A tryptophan on one of the target's helices anchors this site, with aromatic side chains from the binder gathered around it. The target is a polysaccharide biosynthesis domain-containing protein from Bilateria, possibly a single domain of it, and the binder is a three-helix minibinder of 72 residues. All structures and binding outcomes here are computed, not measured.

Target sequence: MSNVSSGVDPSGLLEAAKTLSRPAEEFVNHQDVELQWAIKASEHMEIHFSLLKAVDPKFLKLTPVDQQLLEDFNVTFGKQVNLAKIDEIALKSEESKALWRDFCNRYQELVEDFNFATILRLDSSEDYSQENTTLVPRVQFLAIEIARNRFGLNDDIRRKFGSISATETQS

Starting binder: QSEIARELLERIEELLEELPESEGDPEKRRAIIAQLKVLLFLYAQLVMWDGDQDEFDDFKRVFWEFLSEIRQ

Predicted complex (target, then binder):
Amino acid sequence: MSNVSSGVDPSGLLEAAKTLSRPAEEFVNHQDVELQWAIKASEHMEIHFSLLKAVDPKFLKLTPVDQQLLEDFNVTFGKQVNLAKIDEIALKSEESKALWRDFCNRYQELVEDFNFATILRLDSSEDYSQENTTLVPRVQFLAIEIARNRFGLNDDIRRKFGSISATETQS
Amino acid sequence: QSEIARELLERIEELLEELPESEGDPEKRRAIIAQLKVLLFLYAQLVMWDGDQDEFDDFKRVFWEFLSEIRQ
């Protein structure tokens, strides 16, 4: 039983089972983190994409430890991950999950909510959508998006989706 | 893991079917939305590490359907 290494382990499974049996009316006054997650995830997707549309991603800082995450990502995964268009099946393989679990656990004390579910775009040139997203721990999201920013893979969002273009500067 | 994940998904799907039908009953609608929020988080956390591709596809479907239903 590994109740220390994640927020959703055997005790989380028990809590899920208890939640399944509750009538919907009991949830109206619930104010904890679980109640807020889905809305905050939606807001985060909107804010993140808006930033990519407006700002050169090379200047974005996502955590106090961005450089450490990037260096660790490069050593651990290097040439093995297509950051521009992530293969979801490969990402969720047993080999990949084991590497990512170890990676994320290294940041348990450095990243708040290091293992919280976070929505990640698969194709870095496109917006969030049902087809273009997957579910990853926060540390994994951070490592991937920091690398995408530093390697220029998020650069095209501003050009493709930005509301302000060179044509506005000529008028 | 798949038994609990399946039960969470089934309950989420039931609530998503009820959500449009709760129009006109604000207290019932708020209760359904609150339960959906909690269940979606629990499902996401459960399948994030241990989910297979079908479970990820199911999560994406119900999560995006939920967002569509509550759009503001």

That tryptophan is the target's Trp37. The binder's second and third helices cover it and nearby Leu135, while the first lies near the target's Leu13 and Leu20. Each design mutates the template, meaning the best binder so far, and is compared with it.

## Design 1: A34I, A44E

With A34I and A44E in the second helix, the binder is predicted to bind much more weakly. Ile34 adds contact with the target's Val28. Glu44 stays against the target's Trp37 but trades Leu135 for Ala117, and the binder's Gln45 loses its backbone hydrogen bond to that alanine. A charge in such nonpolar surroundings is the likelier culprit. The starting binder remains the template.

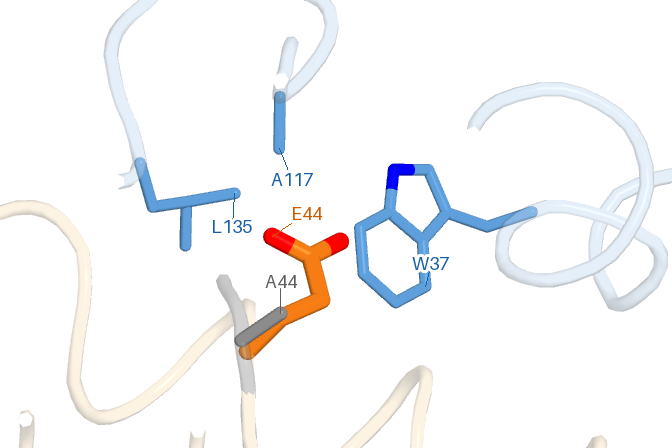
A44E beside the target's Trp37, Ala117 and Leu135, with the old side chain gray, the new one orange and target residues blue. Here and below, any dashes link polar atoms that lie close in one sampled model; the discussion ignores those that don't recur across predictions.

## Design 2: M48I, K60R

The pair M48I and K60R is predicted to bind more tightly. Ile48, ending the second helix, keeps methionine's contacts with the target's Ala117, Leu135 and Pro137 but drops Val136. Arg60, in the third helix, preserves lysine's salt bridge to the target's Glu88 and hydrogen bond to the Thr133 backbone, and also reaches Gln130. Either stiffer packing or longer reach could help. Both mutations enter the template.

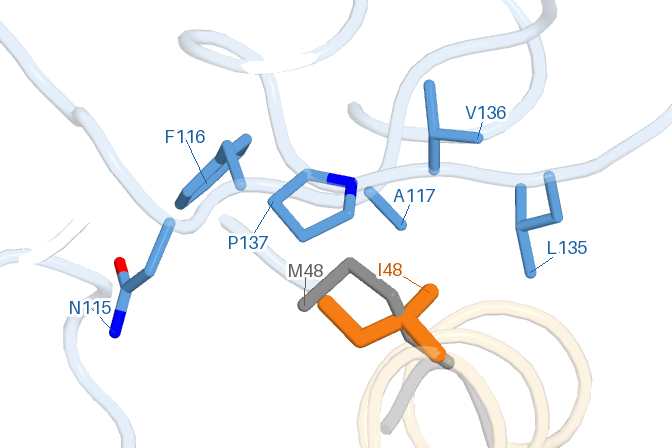
M48I among the target's Ala117, Leu135, Val136 and Pro137.

## Design 3: L8F, R61A, W64Q, R71K

Combining L8F, R61A, W64Q and R71K gives much weaker predicted binding. The binder's Trp64 lay against the target's Met45, Tyr128, Ser129 and Gln130 and hydrogen-bonded to Thr133; glutamine only grazes Gln130. Phe8 adds contact with the target's Ala16, position 61 stays marginal, and Lys71 keeps the salt bridge to the target's Glu46. Losing the aromatic ring probably costs most, and the template stands.

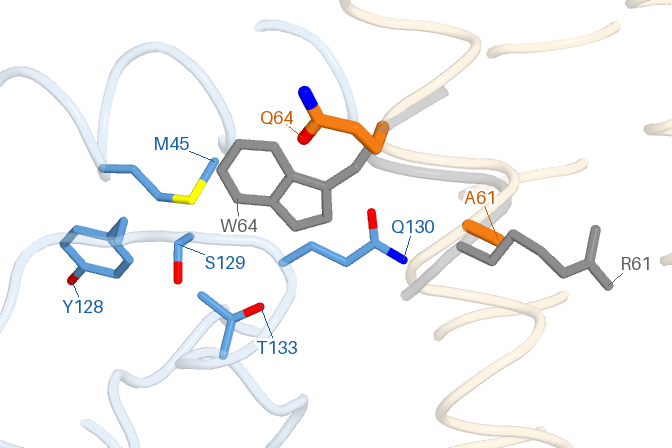
W64Q and R61A near the target's Met45, Tyr128, Ser129, Gln130 and Thr133.

## Design 4: R11I, R60E

A binder carrying R11I and R60E is predicted to bind much more weakly and is set aside. It yields no reliable pose, so its contacts are unknown. The binder's Arg11 only brushed the target's Leu20, whereas Arg60 paired with the target's Glu88. Glutamate there would plausibly turn attraction into repulsion.

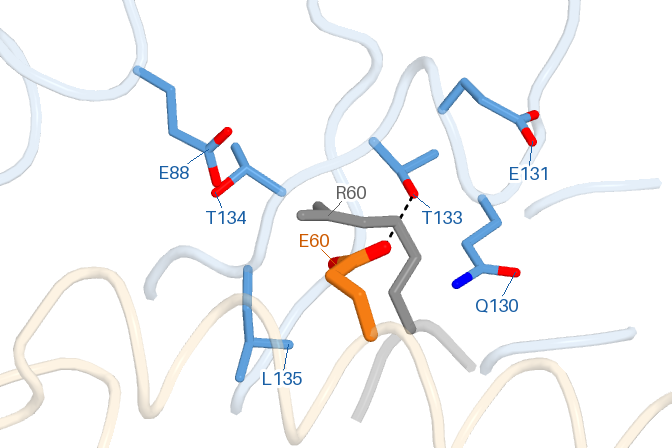
R60E near the target's Glu88, Gln130, Glu131 and Thr133.

## Design 5: Q45N, Q53L, F63L, R71F

Together, Q45N, Q53L, F63L and R71F are predicted to bind much more weakly. The binder's Phe63 spanned the target's Trp37, Ala38, Met45 and Ile119; leucine reaches only Trp37. The shorter Asn45 loses the hydrogen bond to the target's Ala117 backbone. Leu53 and Phe71 exchange polar bonds to the target's Glu88 and Glu46 for nonpolar contacts. No single loss can be blamed, and none of these mutations is kept.

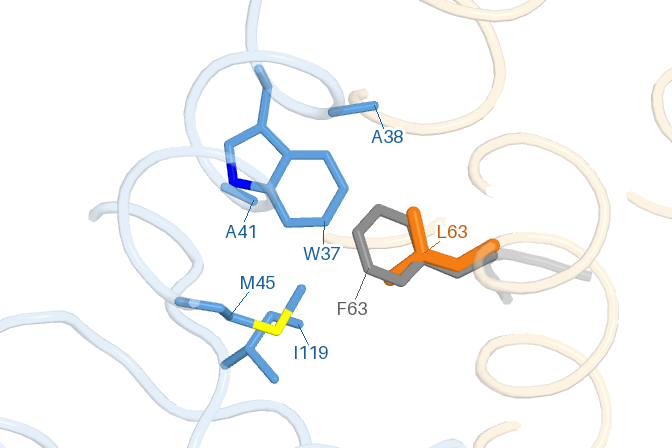
F63L facing the target's Trp37, Ala38, Met45 and Ile119.

## Design 6: V38M

V38M alone leaves predicted binding about the same. In the second helix, methionine retains valine's contacts with the target's Phe27 and Leu35 and extends to Glu34. There seems to be room for a longer side chain but little reward, so the template keeps valine.

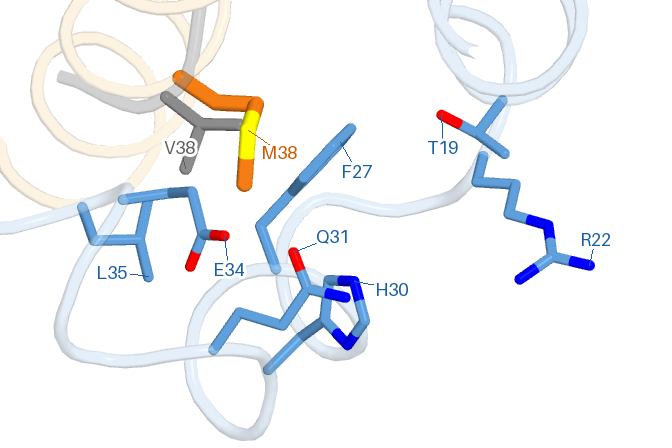
V38M beside the target's Phe27, Glu34 and Leu35.

## Design 7: K37S

With K37S, also in the second helix, the binder is predicted to bind more tightly. Lysine lay along the target's Leu35 and Ile39. Serine still touches Leu35 and now hydrogen-bonds to the target's backbone at Glu34, Leu35, Trp37 and Ala38. A small hydroxyl group can nestle against exposed backbone, which likely explains the gain. This becomes the template.

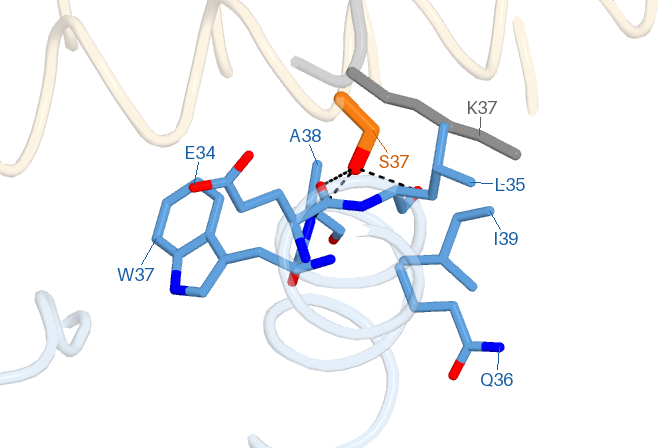
K37S against the target's stretch from Glu34 to Ile39.

## Design 8: V38Y, W49Y

Introducing V38Y and W49Y makes little difference to predicted binding. Tyr38 adds contacts with the target's Thr19 and Phe27. In the binder's loop, Trp49 touched the target's Lys97, Trp100, Arg101 and Pro137, but tyrosine keeps only Arg101. Gains and losses may cancel, and neither mutation is retained.

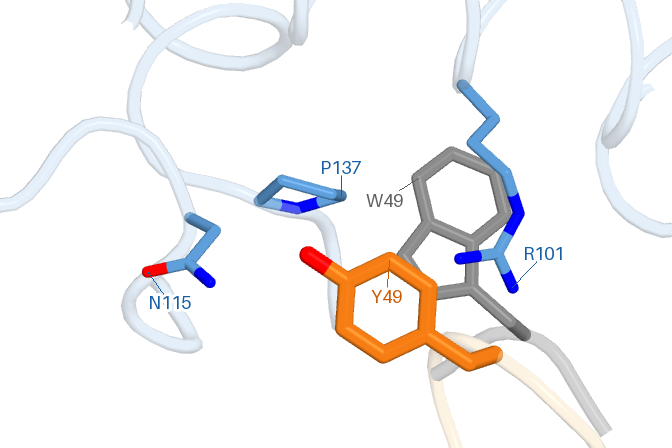
W49Y near the target's Arg101, Asn115 and Pro137, with the old binder overlaid on the new pose.

## Design 9: D50R, I70Y

The design with D50R and I70Y is predicted to bind more weakly. Arg50, in the loop, gains a backbone hydrogen bond to the target's Lys97, and Tyr70 settles against the target's Ile39, which isoleucine scarcely met. These contacts do not explain the decline, though swapping an acid for a base near Lys97 may be unfavorable. The template is unchanged.

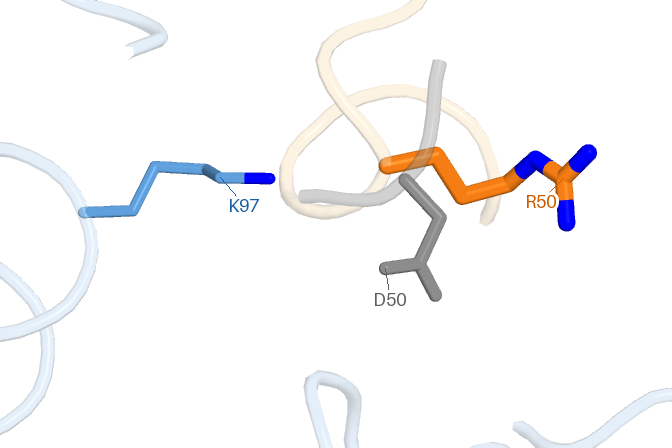
D50R beside the target's Lys97, with the old binder overlaid on the new pose.

## Design 10: Q53S, F59L

Two third-helix mutations, Q53S and F59L, give much weaker predicted binding. The binder's Phe59 bridged the target's Trp37, Ile119 and Leu135, while leucine touches only Leu135. Ser53 gives up glutamine's hydrogen bond to the target's Glu88, and the binder's Ser37 loses part of its backbone bonding. A gap in the hydrophobic center is a plausible cause. Both mutations are dropped.

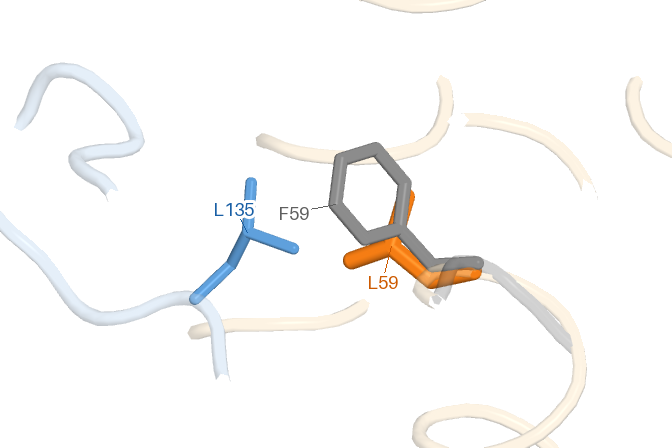
F59L beside the target's Leu135, with the old binder overlaid on the new pose.

## Design 11: L9A, R60K

L9A with R60K is predicted to bind about as tightly as the template, which stays. The binder's position 9 has no lasting target contact either way. Lys60 loses the target's Gln130 but holds the bonds to Glu88 and Thr133. Positive charge thus seems to matter more than which residue supplies it, hinting that M48I drove the gain in design 2.

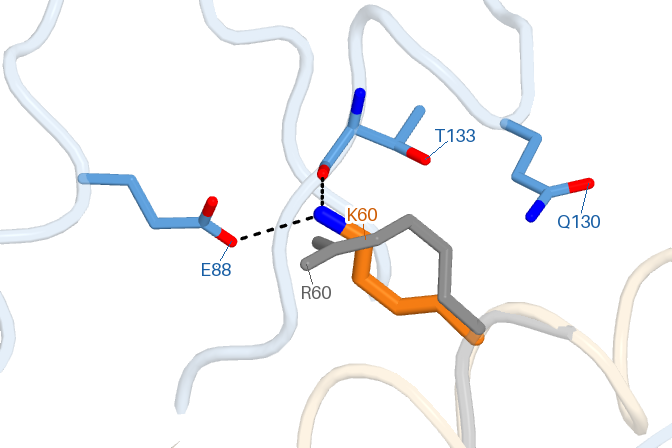
R60K with the target's Glu88, Gln130 and Thr133, the old binder overlaid on the new pose.

## Design 12: S37N

After S37N, predicted binding is essentially unchanged. Asparagine also hydrogen-bonds to the target's backbone, a little further along, at Trp37, Ala38 and Ile39. This supports the idea that the spot suits a small polar side chain. Serine stays in the template.

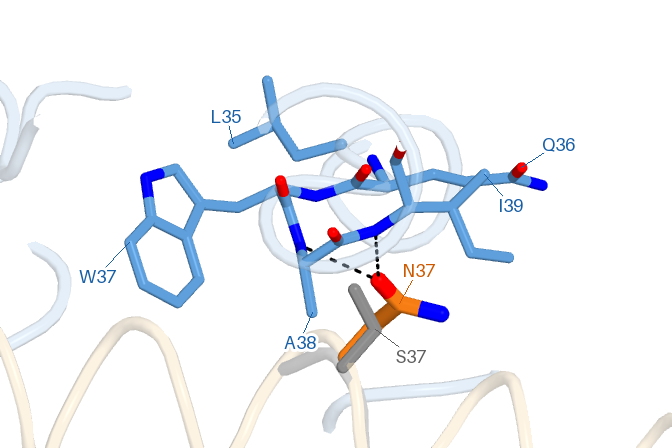
S37N along the target's Leu35 to Ile39, with the old binder overlaid on the new pose.

## Design 13: A34N

A34N is predicted to bind about as well as the template. Alanine only skimmed the target's Leu35, whereas asparagine touches Phe27 and hydrogen-bonds to the backbone of Phe27 and Val28. At this edge of the interface, new bonds may merely replace bonds to water. The mutation is not adopted.

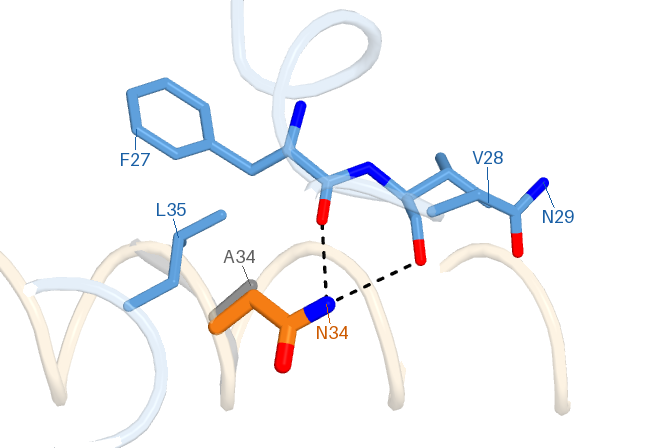
A34N near the target's Phe27, Val28 and Leu35, with the old binder overlaid on the new pose.

## Design 14: V38M, W64F

Pairing V38M with W64F gives tighter predicted binding. Met38 touches the target's Glu34 and Leu35, as valine did. Phe64 gives up the target's Tyr128 and the hydrogen bond to Thr133, but rests against Met45, Ser129, Gln130 and Thr133. Since V38M was neutral on an earlier template, the smaller ring is the likelier contributor, perhaps through a snugger fit. Both are carried forward.

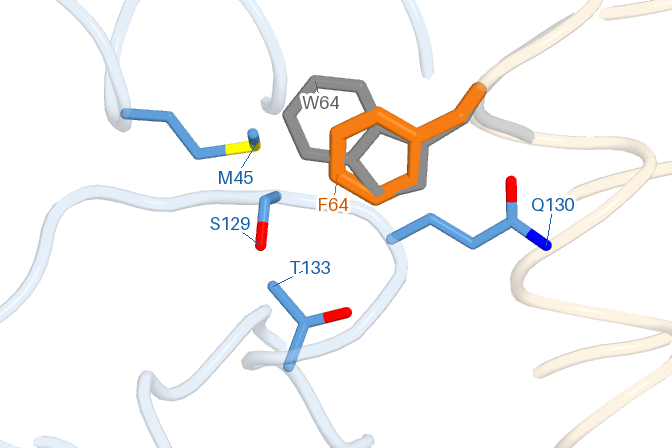
W64F among the target's Met45, Ser129, Gln130 and Thr133, with the old binder overlaid on the new pose.

## Design 15: A34Q

With A34Q, the binding prediction hardly moves. Glutamine, like alanine, makes only glancing contact with the target's Leu35, again suggesting a tolerant position. The template keeps alanine.

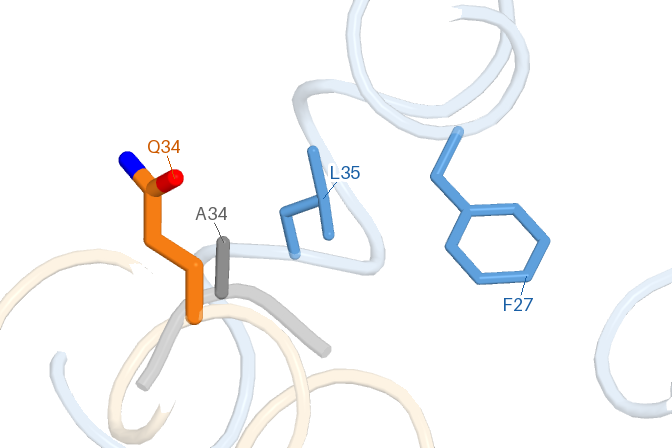
A34Q near the target's Phe27 and Leu35.

## Design 16: L42R, V47L, F56L, I70V

The combination of L42R, V47L, F56L and I70V is predicted to bind more tightly, and the pose shifts. Leu42 touched the target's Ala16; arginine instead forms a salt bridge with Glu34. Leu47 reaches the target's Leu135, which valine only grazed. Leu56 keeps phenylalanine's contacts with the target's Lys92 and Leu135, and position 70 stays peripheral. The new charge pair and fuller packing are plausible contributors, though neither is isolated. All four join the template.

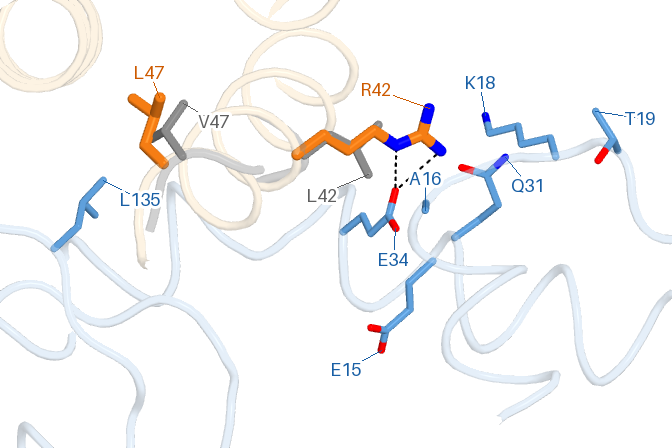
L42R and V47L with the target's Ala16, Glu34 and Leu135.

## Design 17: L46V, L47I, D58N, R71N

Adding L46V, L47I, D58N and R71N leaves predicted binding much as it was. The binder's positions 46 and 58 make no steady target contact, and Ile47 still meets the target's Leu135. Asn71 loses arginine's bonds to the target's Ser42 and Glu46, so these links at the helix end seem dispensable. The template stands.

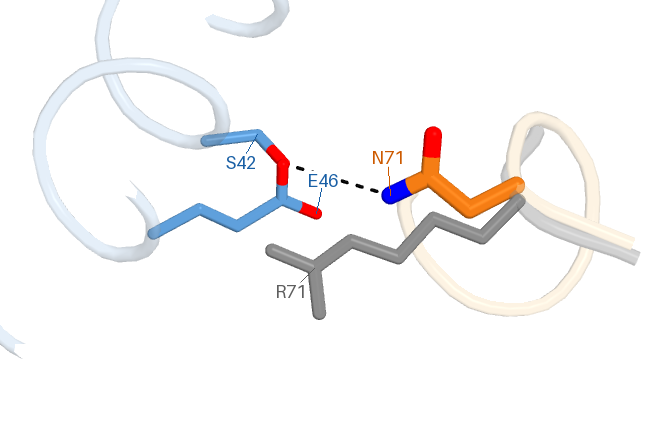
R71N near the target's Ser42 and Glu46.

## What the target wants

Design 16 is the best overall, with a confidently modelled interface, and is predicted to bind much more tightly than the starting binder. It carries K37S, V38M, L42R, V47L, M48I, F56L, K60R, W64F and I70V.

Final binder: QSEIARELLERIEELLEELPESEGDPEKRRAIIAQLSMLLFRYAQLLIWDGDQDELDDFRRVFFEFLSEVRQ

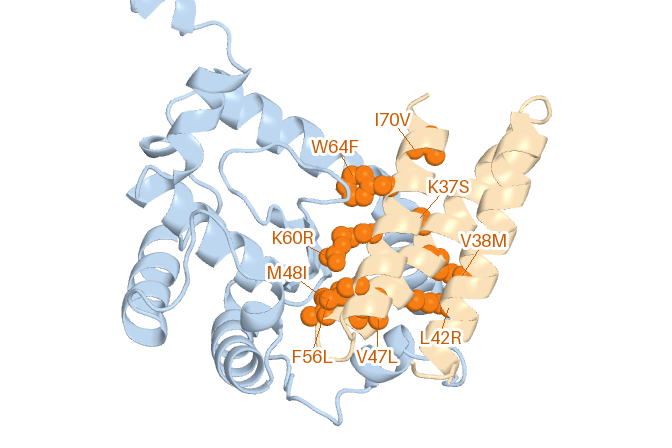
The final complex, with the target pale blue, the binder pale orange and side chains that differ from the start as orange spheres.

The predictions favor an aromatic core, with the binder's Phe41, Phe59 and Phe63 around the target's Trp37 and Phe64 against its Met45. Beside this, a small Ala44 and aliphatic residues at binder positions 47, 48 and 56 enclose the target's Leu135.

The favored polar contacts are serine or asparagine at binder position 37 and glutamine at 45, both bonding to target backbone. Arginine or lysine at 60 meets the target's Glu88, and arginine at 42 meets its Glu34. Binder positions 34, 38 and 71 appear tolerant.

The predictions argue against acids at binder positions 44 and 60, and against replacing the rings at 59, 63 and 64 with smaller nonaromatic side chains, although each of these changes was tried only alongside others.